User: The starting design is an antibody Fv against a DUF3572 domain-containing protein from an unclassified Shinella.

Target: MKSQKDTAAGQDADATAVAILGWLAGEPELLSRFLALTGVSPAEVRSAVNDPGFLAGLLDFLMSHEPTLIAFSEATGIAPEAVVNAHSILSGPFGGGDV

Starting design: VH: QVQLPESGPRLVKPSETLSLTCSVSGESISNSKYEWTWIRQHPGKGLEWIGNIDSRGRTNYSPSLKTRLTISIDTSKNQFYLRLNSATAADTAVYYCARVEADPEDDSSTPGIMDVWGQGTTVTVSS VL: DIVMTQSPLSLPVTPGEPASISCRSSQSLRDDLGINYLDWYLQKPGQSPQLLIYLASLRASGVPDRFSGSGSGTYFTLKISRVEAEDVGVYYCMQNYQLPPTFGQGTKVEIK

Backbone model:
């Protein structure tokens, strides 16, 4: 089955997730919480962006707390709907292992 | 509790080889999650990274030392070693070993975070 | 090699007052993801160095929240909100962006 990462919609979803990590890099308390929740060590961060599960986790982290999602949207100009759509794409039957 | 005692001769004569051992206790040196590092501290100066080694024996060396430097590992003894040939007075320092958490999937040989340090051993190079 | 420059090199403090140490790198330590590979170590008198801050701003385990790190790219700051007597020692910044990792010269914090 073709990965959703190999489509234009999947590439846009990956870019949205990477933008979240870029924003978290300037948010130490949130970044620390995300790394603790996911069990990703600081040493693993350099390669983690290549893991679709990690990218889906970034989207889920924002979607789990609406004030954080809105803060991200205000800081980056990325609409909350884009985050929700990217999560749907990466967490679908073929991406993040969603049912 | 992980501990990293350093050992070896405290006095080395000029032109001889400086040899140190780091004995790892509290975990296996074969654990691919970690790399092992030597660092030194010169009198009246700061810290200097010497080099590292992983459980497979792959090394990275400081460019300034690499022509005289050998780092090796013995997983059966849970130890890794420093050899620095042709010692001079400039090699007088406190030598530390340290543990580094590494990403086993990362082949880029990037540095990491030194989360556990030994107590340090002083080596003097003098006639 | 990336050159790390600390300021000040000596910092006398009064307990209860804030302290601030800066660290400048000769090259950016910020990767494509926006992560800054700058660590802070403290060497207390008679001890080996201990990790305080990693990734510029994240506190290591057991480090009190009076320690905070900030900065990006080539300029970084360690702050102690209220210095305690146990905070004396030499503070080092270190880049772990590329090999060889390199340290600043150290900042000696001492009670005046």
């Amino acid at each position: 089955m073709k990965s959703q990462k190999d489509t234009a919609a999947g590439q846009d979803a990956d870019a949205t997730a990477v933008a979240i990590l870029g924003w978290l890099a300037g948010e130490p308390e949130l970044l620390s919480r995300f790394l603790a929740l996911t069990g990703v060590s600081p040493a693993e961060v350099r390669s983690a962006v290549n893991d679709p599960g990690f990218l889906a986790g970034l989207l889920d982290f924002l979607m789990s707390h609406e004030p954080t999602l809105i803060a991200f949207s205000e800081a980056t100009g990325i609409a909350p709907e884009a985050v929700v759509n990217a999560h749907s794409i990466l967490s679908g039957p073929f991406g993040g292992g969603d049912v | 509790q992980v501990q990293l005692p350093e050992s070896g001769p405290r006095l080395v004569k000029p032109s001889e080889t400086l040899s140190l051992t780091c004995s790892v206790s509290g975990e296996s040196i074969s654990n691919s999650k970690y790399e092992w590092t030597w660092i030194r501290q010169h009198p009246g100066k700061g810290l200097e990274w010497i080099g590292n080694i992983d459980s497979r024996g792959r090394t990275n060396y400081s460019p300034s030392l690499k022509t005289r430097l050998t780092i090796s590992i013995d997983t059966s003894k849970n130890q890794f070693y420093l050899r620095l040939n042709s010692a001079t007075a400039a090699d007088t320092a406190v030598y530390y070993c340290a543990r580094v958490e590494a990403d086993p999937e990362d082949d880029s040989s990037t540095p990491g975070i030194m989360d556990v340090w030994g107590q340090g051993t002083t080596v003097t190079v003098s006639s | 090699d990336i050159v790390m420059t600390q300021s000040p090199l000596s910092l006398p403090v009064t307990p209860g007052e804030p302290a601030s140490i800066s660290c400048r790198s000769s090259q950016s330590l910020r990767d494509d993801l926006g992560i800054n590979y700058l660590d802070w170590y403290l060497q207390k008198p008679g001890q080996s160095p201990q990790l305080l801050i990693y990734l510029a701003s994240l506190r290591a385990s057991g480090v009190p929240d009076r320690f905070s790190g900030s900065g990006s790219g080539t300029y970084f700051t360690l702050k102690i909100s209220r210095v305690e007597a146990e905070d004396v020692g030499v503070y080092y910044c270190m880049q772990n962006y590329q090999l060889p990792p390199t340290f600043g010269q150290g900042t000696k914090v001492e009670i005046k």

How does it sit?

Model: Every structure and binding effect here is computed, not measured. Numbering is sequential along each chain; HC and LC mark the antibody's heavy and light chains, and unprefixed residues are the target's.

HC CDR-H3 lies along the stretch from S41 to S47. LC CDR-L1 meets a hydrophobic patch including L21 and V45, while LC CDR-L2 covers P28, L31 and P42, with a salt bridge from LC R59 to E29. LC CDR-L3 reaches R46.

User: LC Y97 only grazes R46. Does LC Y97W improve predicted binding?

Model: Yes, it does. LC W97 makes a backbone hydrogen bond with R46, perhaps because the larger ring settles the loop closer. This candidate becomes the parent sequence, the baseline for further changes.

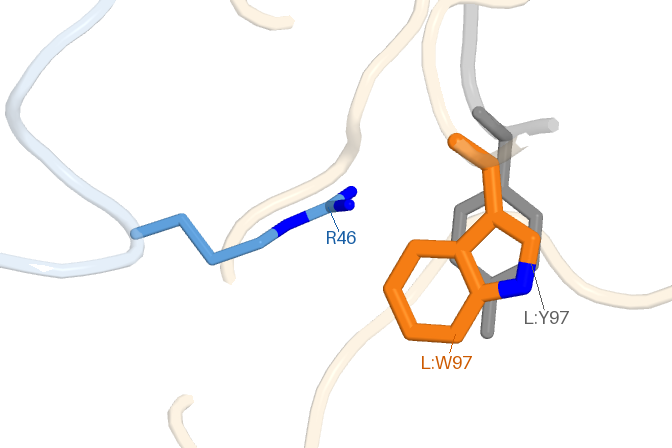
LC Y97W beside R46, with the old side chain gray, the new one orange and target residues blue. Each close-up shows one of several predicted models, with close polar atoms joined by dashes; the text counts only contacts that most of the models share.

User: LC L33 rests against V18, L21 and V49. Is LC L33T expected to increase affinity?

Model: Yes, an increase is expected, and the change is kept. Threonine retains those contacts, and its backbone hydrogen-bonds to that of G22. A shorter side chain may let the main chains approach.

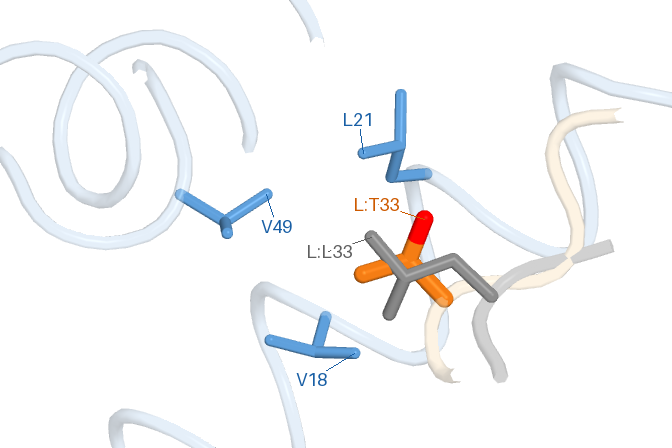
LC L33T with V18, L21 and V49.

User: HC E101 hydrogen-bonds to S41 and touches A43. What is the expected affinity change for HC E101F?

Model: A decrease, so the parent sequence stays. The ring cannot make that hydrogen bond and only brushes A43, apparently gaining too little in exchange.

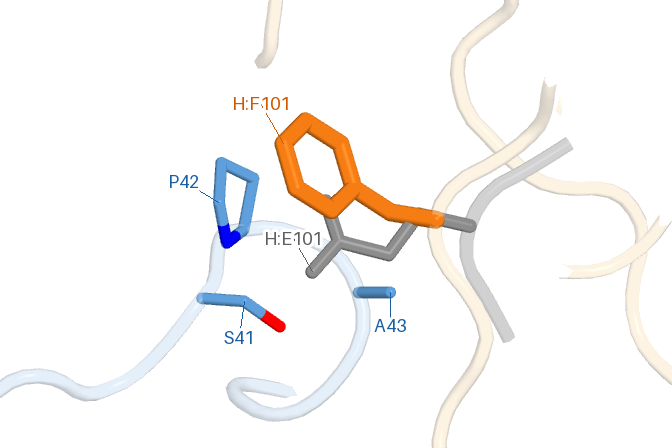
HC E101F with S41, P42 and A43.

User: LC I35 sits against L21 and V45. Does LC I35V make a weaker binder in the predictions?

Model: Yes, weaker, and it is dropped. Valine touches the same residues but, with one carbon fewer, probably fills the space less well.

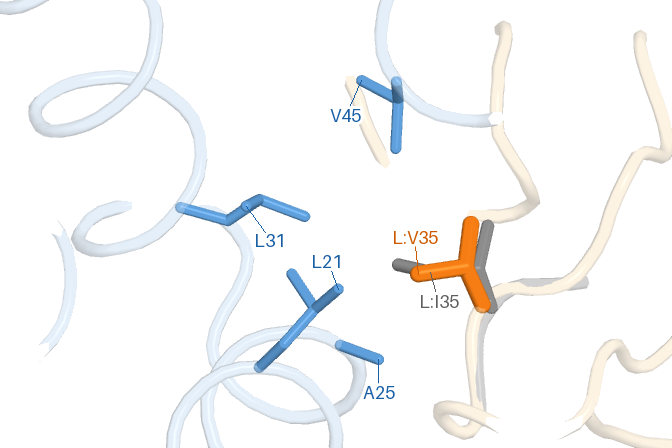
LC I35V among L21, A25, L31 and V45.

User: From those same contacts, with HC E101 on S41 and A43 and LC I35 on L21 and V45, is HC E101F plus LC I35F predicted to hold on more tightly?

Model: Seemingly yes, and both carry forward. LC F35 reaches A25 and L31 as well as L21 and V45, and HC F101 rests on P42. LC Y37 and LC L55 gain V45, while LC T33 loses V18, V49 and its G22 bond. Since HC E101F alone scores as a loss, fuller filling of the hydrophobic patch is the likely benefit, though LC I35F is not tested separately.

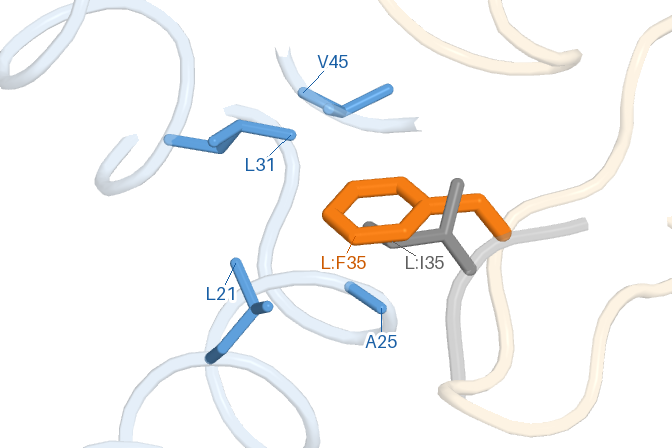
LC I35F among L21, A25, L31 and V45.

User: LC S57 touches P28. Sort LC S57T by prediction: stronger binder, weaker binder or no change.

Model: No change, so serine stays. Threonine also touches P28, and its extra methyl finds no new partner.

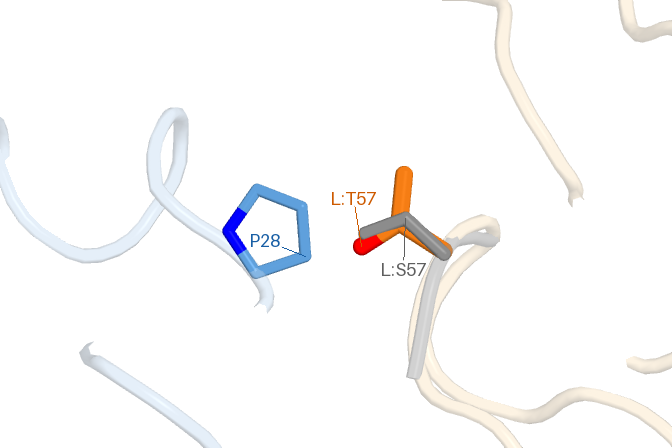
LC S57T next to P28.

User: HC D103 hydrogen-bonds to S47 and lies against A43 and the like-charged E44. Does HC D103N improve modelled binding?

Model: No, it declines sharply, and aspartate stays. Asparagine loses the S47 bond and barely reaches A43 and R46. HC P104 and HC E105 pick up E44 and S47 respectively, while LC Y37 loses V45. The carboxylate's hydrogen bond may anchor the loop, outweighing any repulsion from E44.

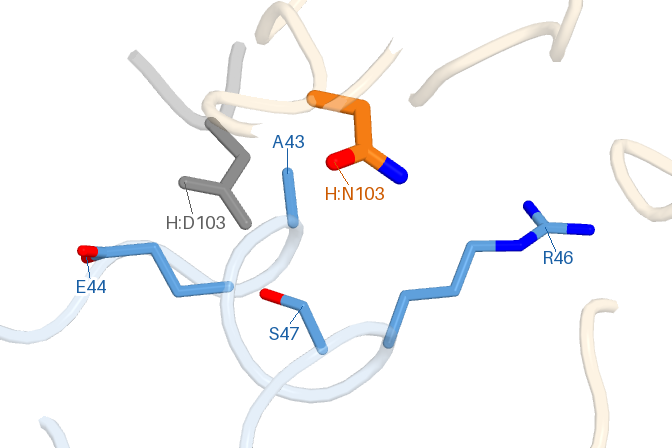
HC D103N with A43, E44, R46 and S47.

User: LC L58 nestles against P28 and L31. Is LC L58Y expected to increase affinity?

Model: No; a large decrease is expected, and it is dropped. The candidate cannot be placed reliably on the target, so its contacts are unknown. Tyrosine may be too bulky here.

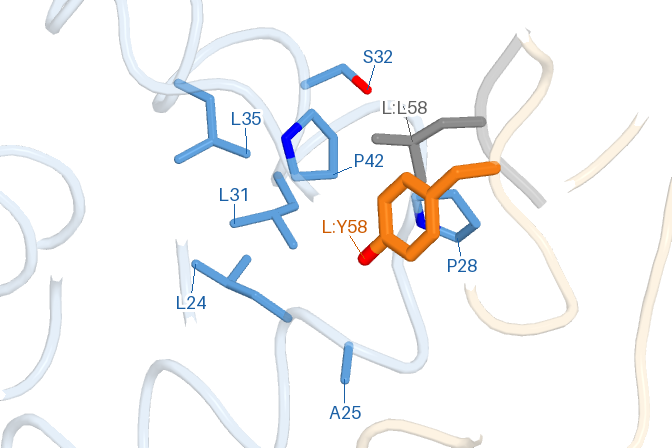
LC L58Y with nearby target residues, including P28, L31 and S32.

User: LC F35 contacts L21, A25, L31 and V45, and LC N96 makes a backbone hydrogen bond with R46. What is the expected affinity change for LC F35L with LC N96H?

Model: A large decrease; neither is kept. Leucine misses L31, and histidine loses the R46 bond. Other contacts shift too: LC T33 regains G22, but LC Y37 loses V45. Either change could be responsible.

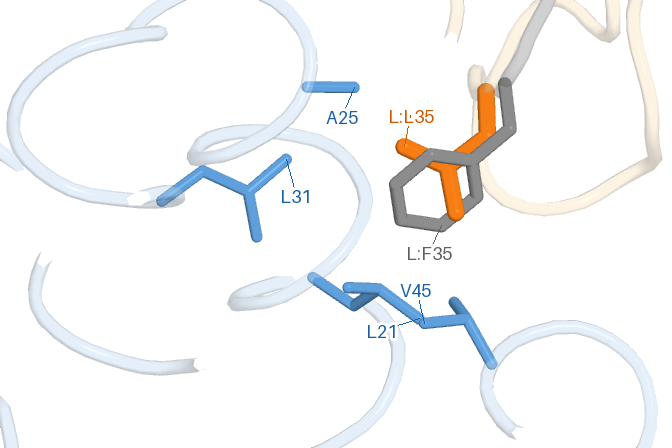
LC F35L among L21, A25, L31 and V45.

User: With LC F35 in that same patch, does LC F35Y make a weaker binder in the predictions?

Model: Yes, far weaker, so phenylalanine stays. No dependable binding arrangement emerges. The hydroxyl would plausibly be crowded among nonpolar side chains without a hydrogen-bond partner.

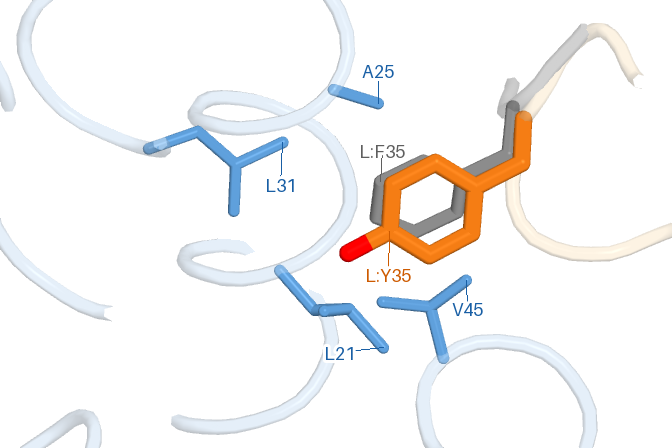
LC F35Y laid onto the parent sequence's pose, with L21, A25, L31 and V45.

User: LC N96 has its backbone bond with R46. Is LC N96W predicted to hold on more tightly?

Model: Seemingly yes, and it joins the parent sequence. Tryptophan preserves the bond and adds contact with A43. HC F101 gains S41, while HC T110 comes off R46. Covering more surface without losing the bond, which the histidine candidate does not manage, probably explains the gain.

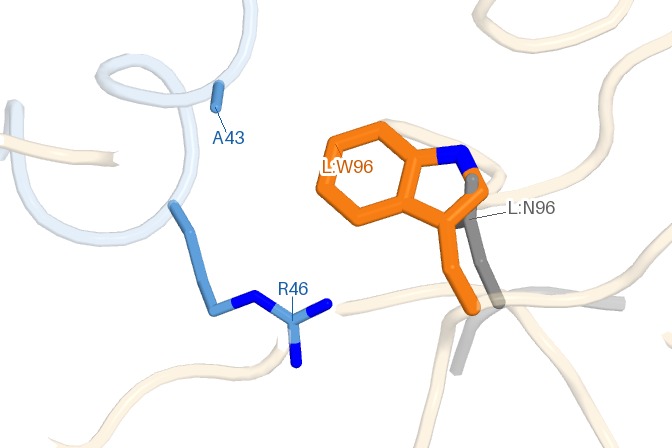
LC N96W with A43 and R46.

User: HC F101 lies on S41 and P42, and LC Y37 on V45 and R46. Which predicted bin fits HC F101Q with LC Y37W: stronger, weaker or no change?

Model: Weaker by a wide margin; neither is kept. Glutamine hydrogen-bonds to S41 but leaves P42, while LC W37 keeps tyrosine's partners. HC K33 loses its hold on G39 and S41, and HC A102 its backbone bond with S41. One new bond apparently cannot repay those losses.

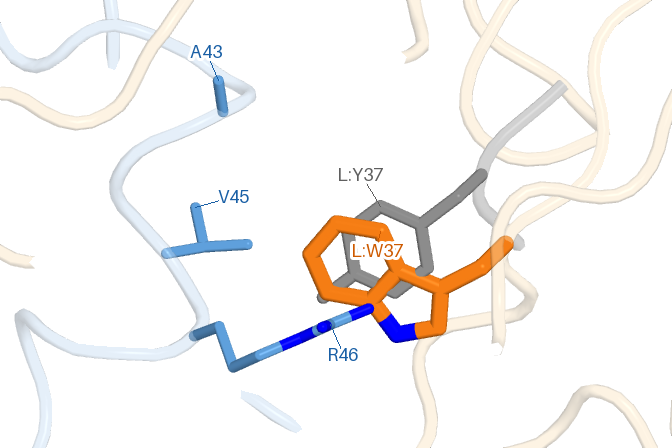
LC Y37W with A43, V45 and R46.

User: From the same contacts, does HC F101W with LC Y37W improve predicted binding?

Model: No, it declines, and the parent sequence stays. Both tryptophans retain their predecessors' partners and LC W97 gains packing on R46, but HC K33 loses S41 and LC L55 loses V45. The larger rings may displace neighbors. LC Y37W appears in both losing pairs but never alone, so blame is uncertain.

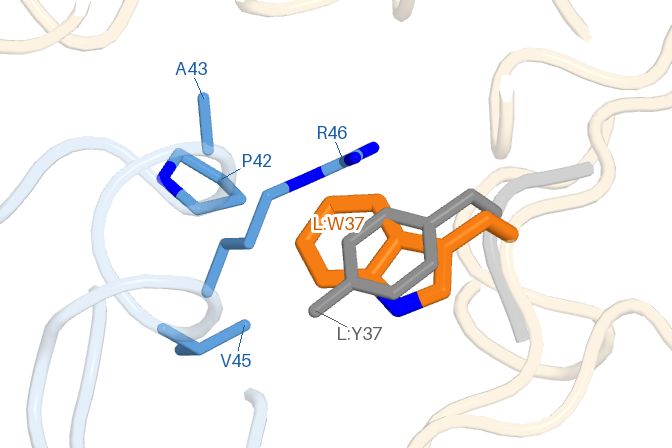
LC Y37W with P42, A43, V45 and R46.

User: LC L55 touches V45. Is LC L55V expected to increase affinity?

Model: No; a large decrease is expected, so leucine stays. Valine contacts P42 instead, HC F101 loses P42, and HC K33 loses G39 and S41. Leucine's reach may keep both chains properly seated.

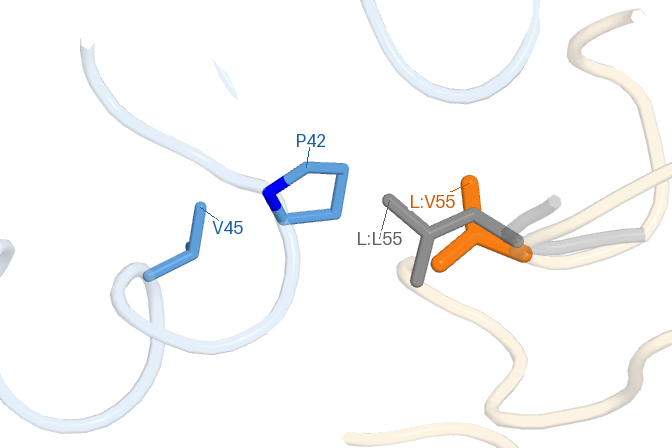
LC L55V with P42 and V45.

User: HC S109 only skims R46. What is the expected affinity change for HC S109A?

Model: None to speak of, and it is not kept. Alanine is equally peripheral, suggesting that the hydroxyl contributes little.

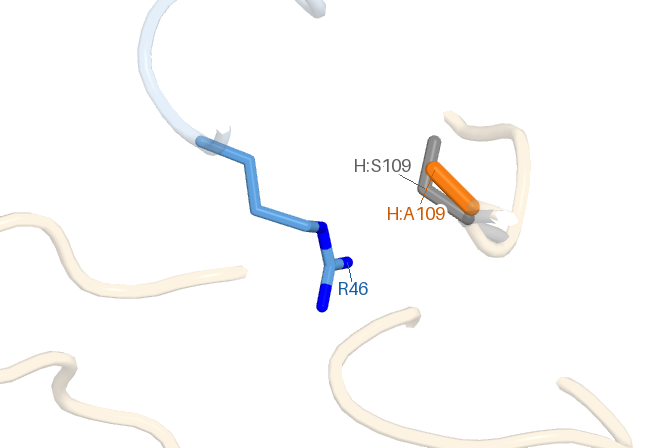
HC S109A near R46.

User: With HC S109 skimming R46 and LC S57 on P28, do HC S109N and LC S57T together make a weaker binder?

Model: No, predicted binding is about unchanged, and the parent sequence stays. Asparagine makes no lasting target contact and threonine remains on P28. Both positions seem tolerant.

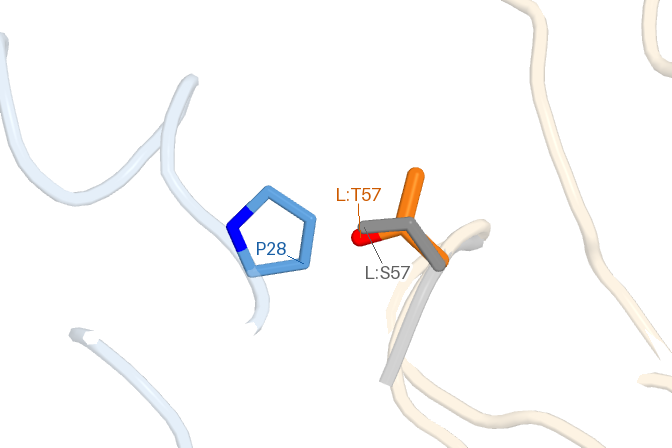
LC S57T next to P28.

User: HC A102 makes a backbone hydrogen bond with S41, and HC S109 lies just at R46. Is HC A102S with HC S109N predicted to hold on more tightly?

Model: Seemingly not; its grip stays similar, and neither is kept. HC S102 retains the bond, presumably because it does not depend on that side chain. HC N109 again has no steady partner, and LC W96 gains packing on R46 without evident benefit.

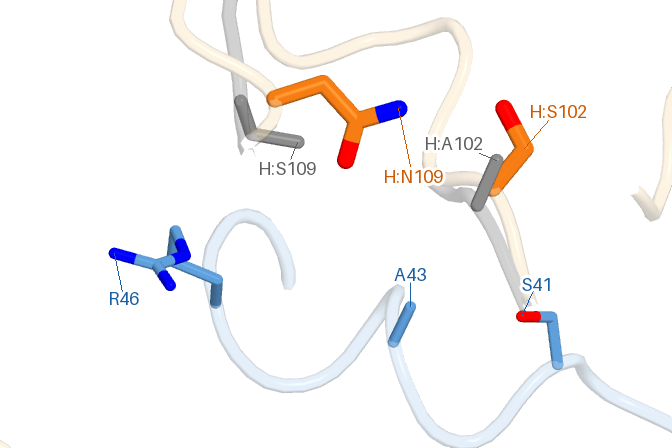
HC A102S and HC S109N with S41, A43 and R46.

User: Which design is best overall, and what does this target want?

Model: The best carries HC E101F with LC L33T, I35F, N96W and Y97W. It is predicted to bind far better than the start, with a confidently modelled interface.

Final design: VH: QVQLPESGPRLVKPSETLSLTCSVSGESISNSKYEWTWIRQHPGKGLEWIGNIDSRGRTNYSPSLKTRLTISIDTSKNQFYLRLNSATAADTAVYYCARVFADPEDDSSTPGIMDVWGQGTTVTVSS VL: DIVMTQSPLSLPVTPGEPASISCRSSQSLRDDTGFNYLDWYLQKPGQSPQLLIYLASLRASGVPDRFSGSGSGTYFTLKISRVEAEDVGVYYCMQWWQLPPTFGQGTKVEIK

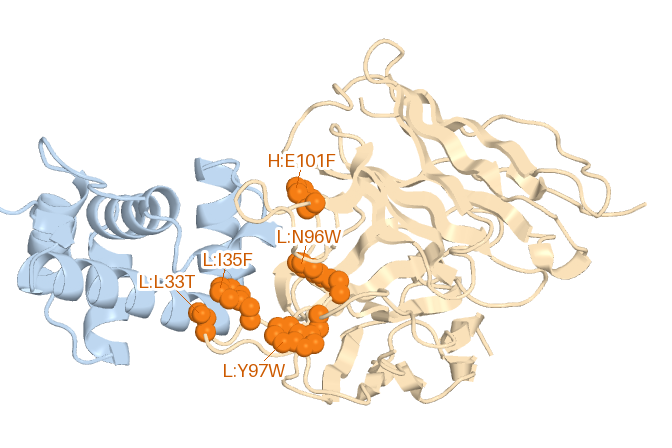
The whole final complex, with the target pale blue, the binder pale orange and side chains that differ from the start as orange spheres.

Model: The predictions favor closely fitted nonpolar side chains on the target's helices: phenylalanine at LC 35 for L21, A25, L31 and V45, leucine at LC 55 for V45, and leucine at LC 58 for P28 and L31. The smaller threonine suits LC 33.

From S41 to S47, they favor packing combined with hydrogen bonds: tryptophans at LC 96 and LC 97 with backbone bonds to R46, tyrosine at LC 37, and aspartate at HC 103 for S47. Phenylalanine at HC 101 covers S41 and P42, but is favored only in candidates that also have LC F35. The LC R59 salt bridge to E29 persists, though no change tests it.

They disfavor valine at LC 35 or LC 55, tyrosine at LC 35 or LC 58, asparagine at HC 103, and both pairs containing LC Y37W. The modest changes tried at LC 57, HC 102 and HC 109 make little predicted difference.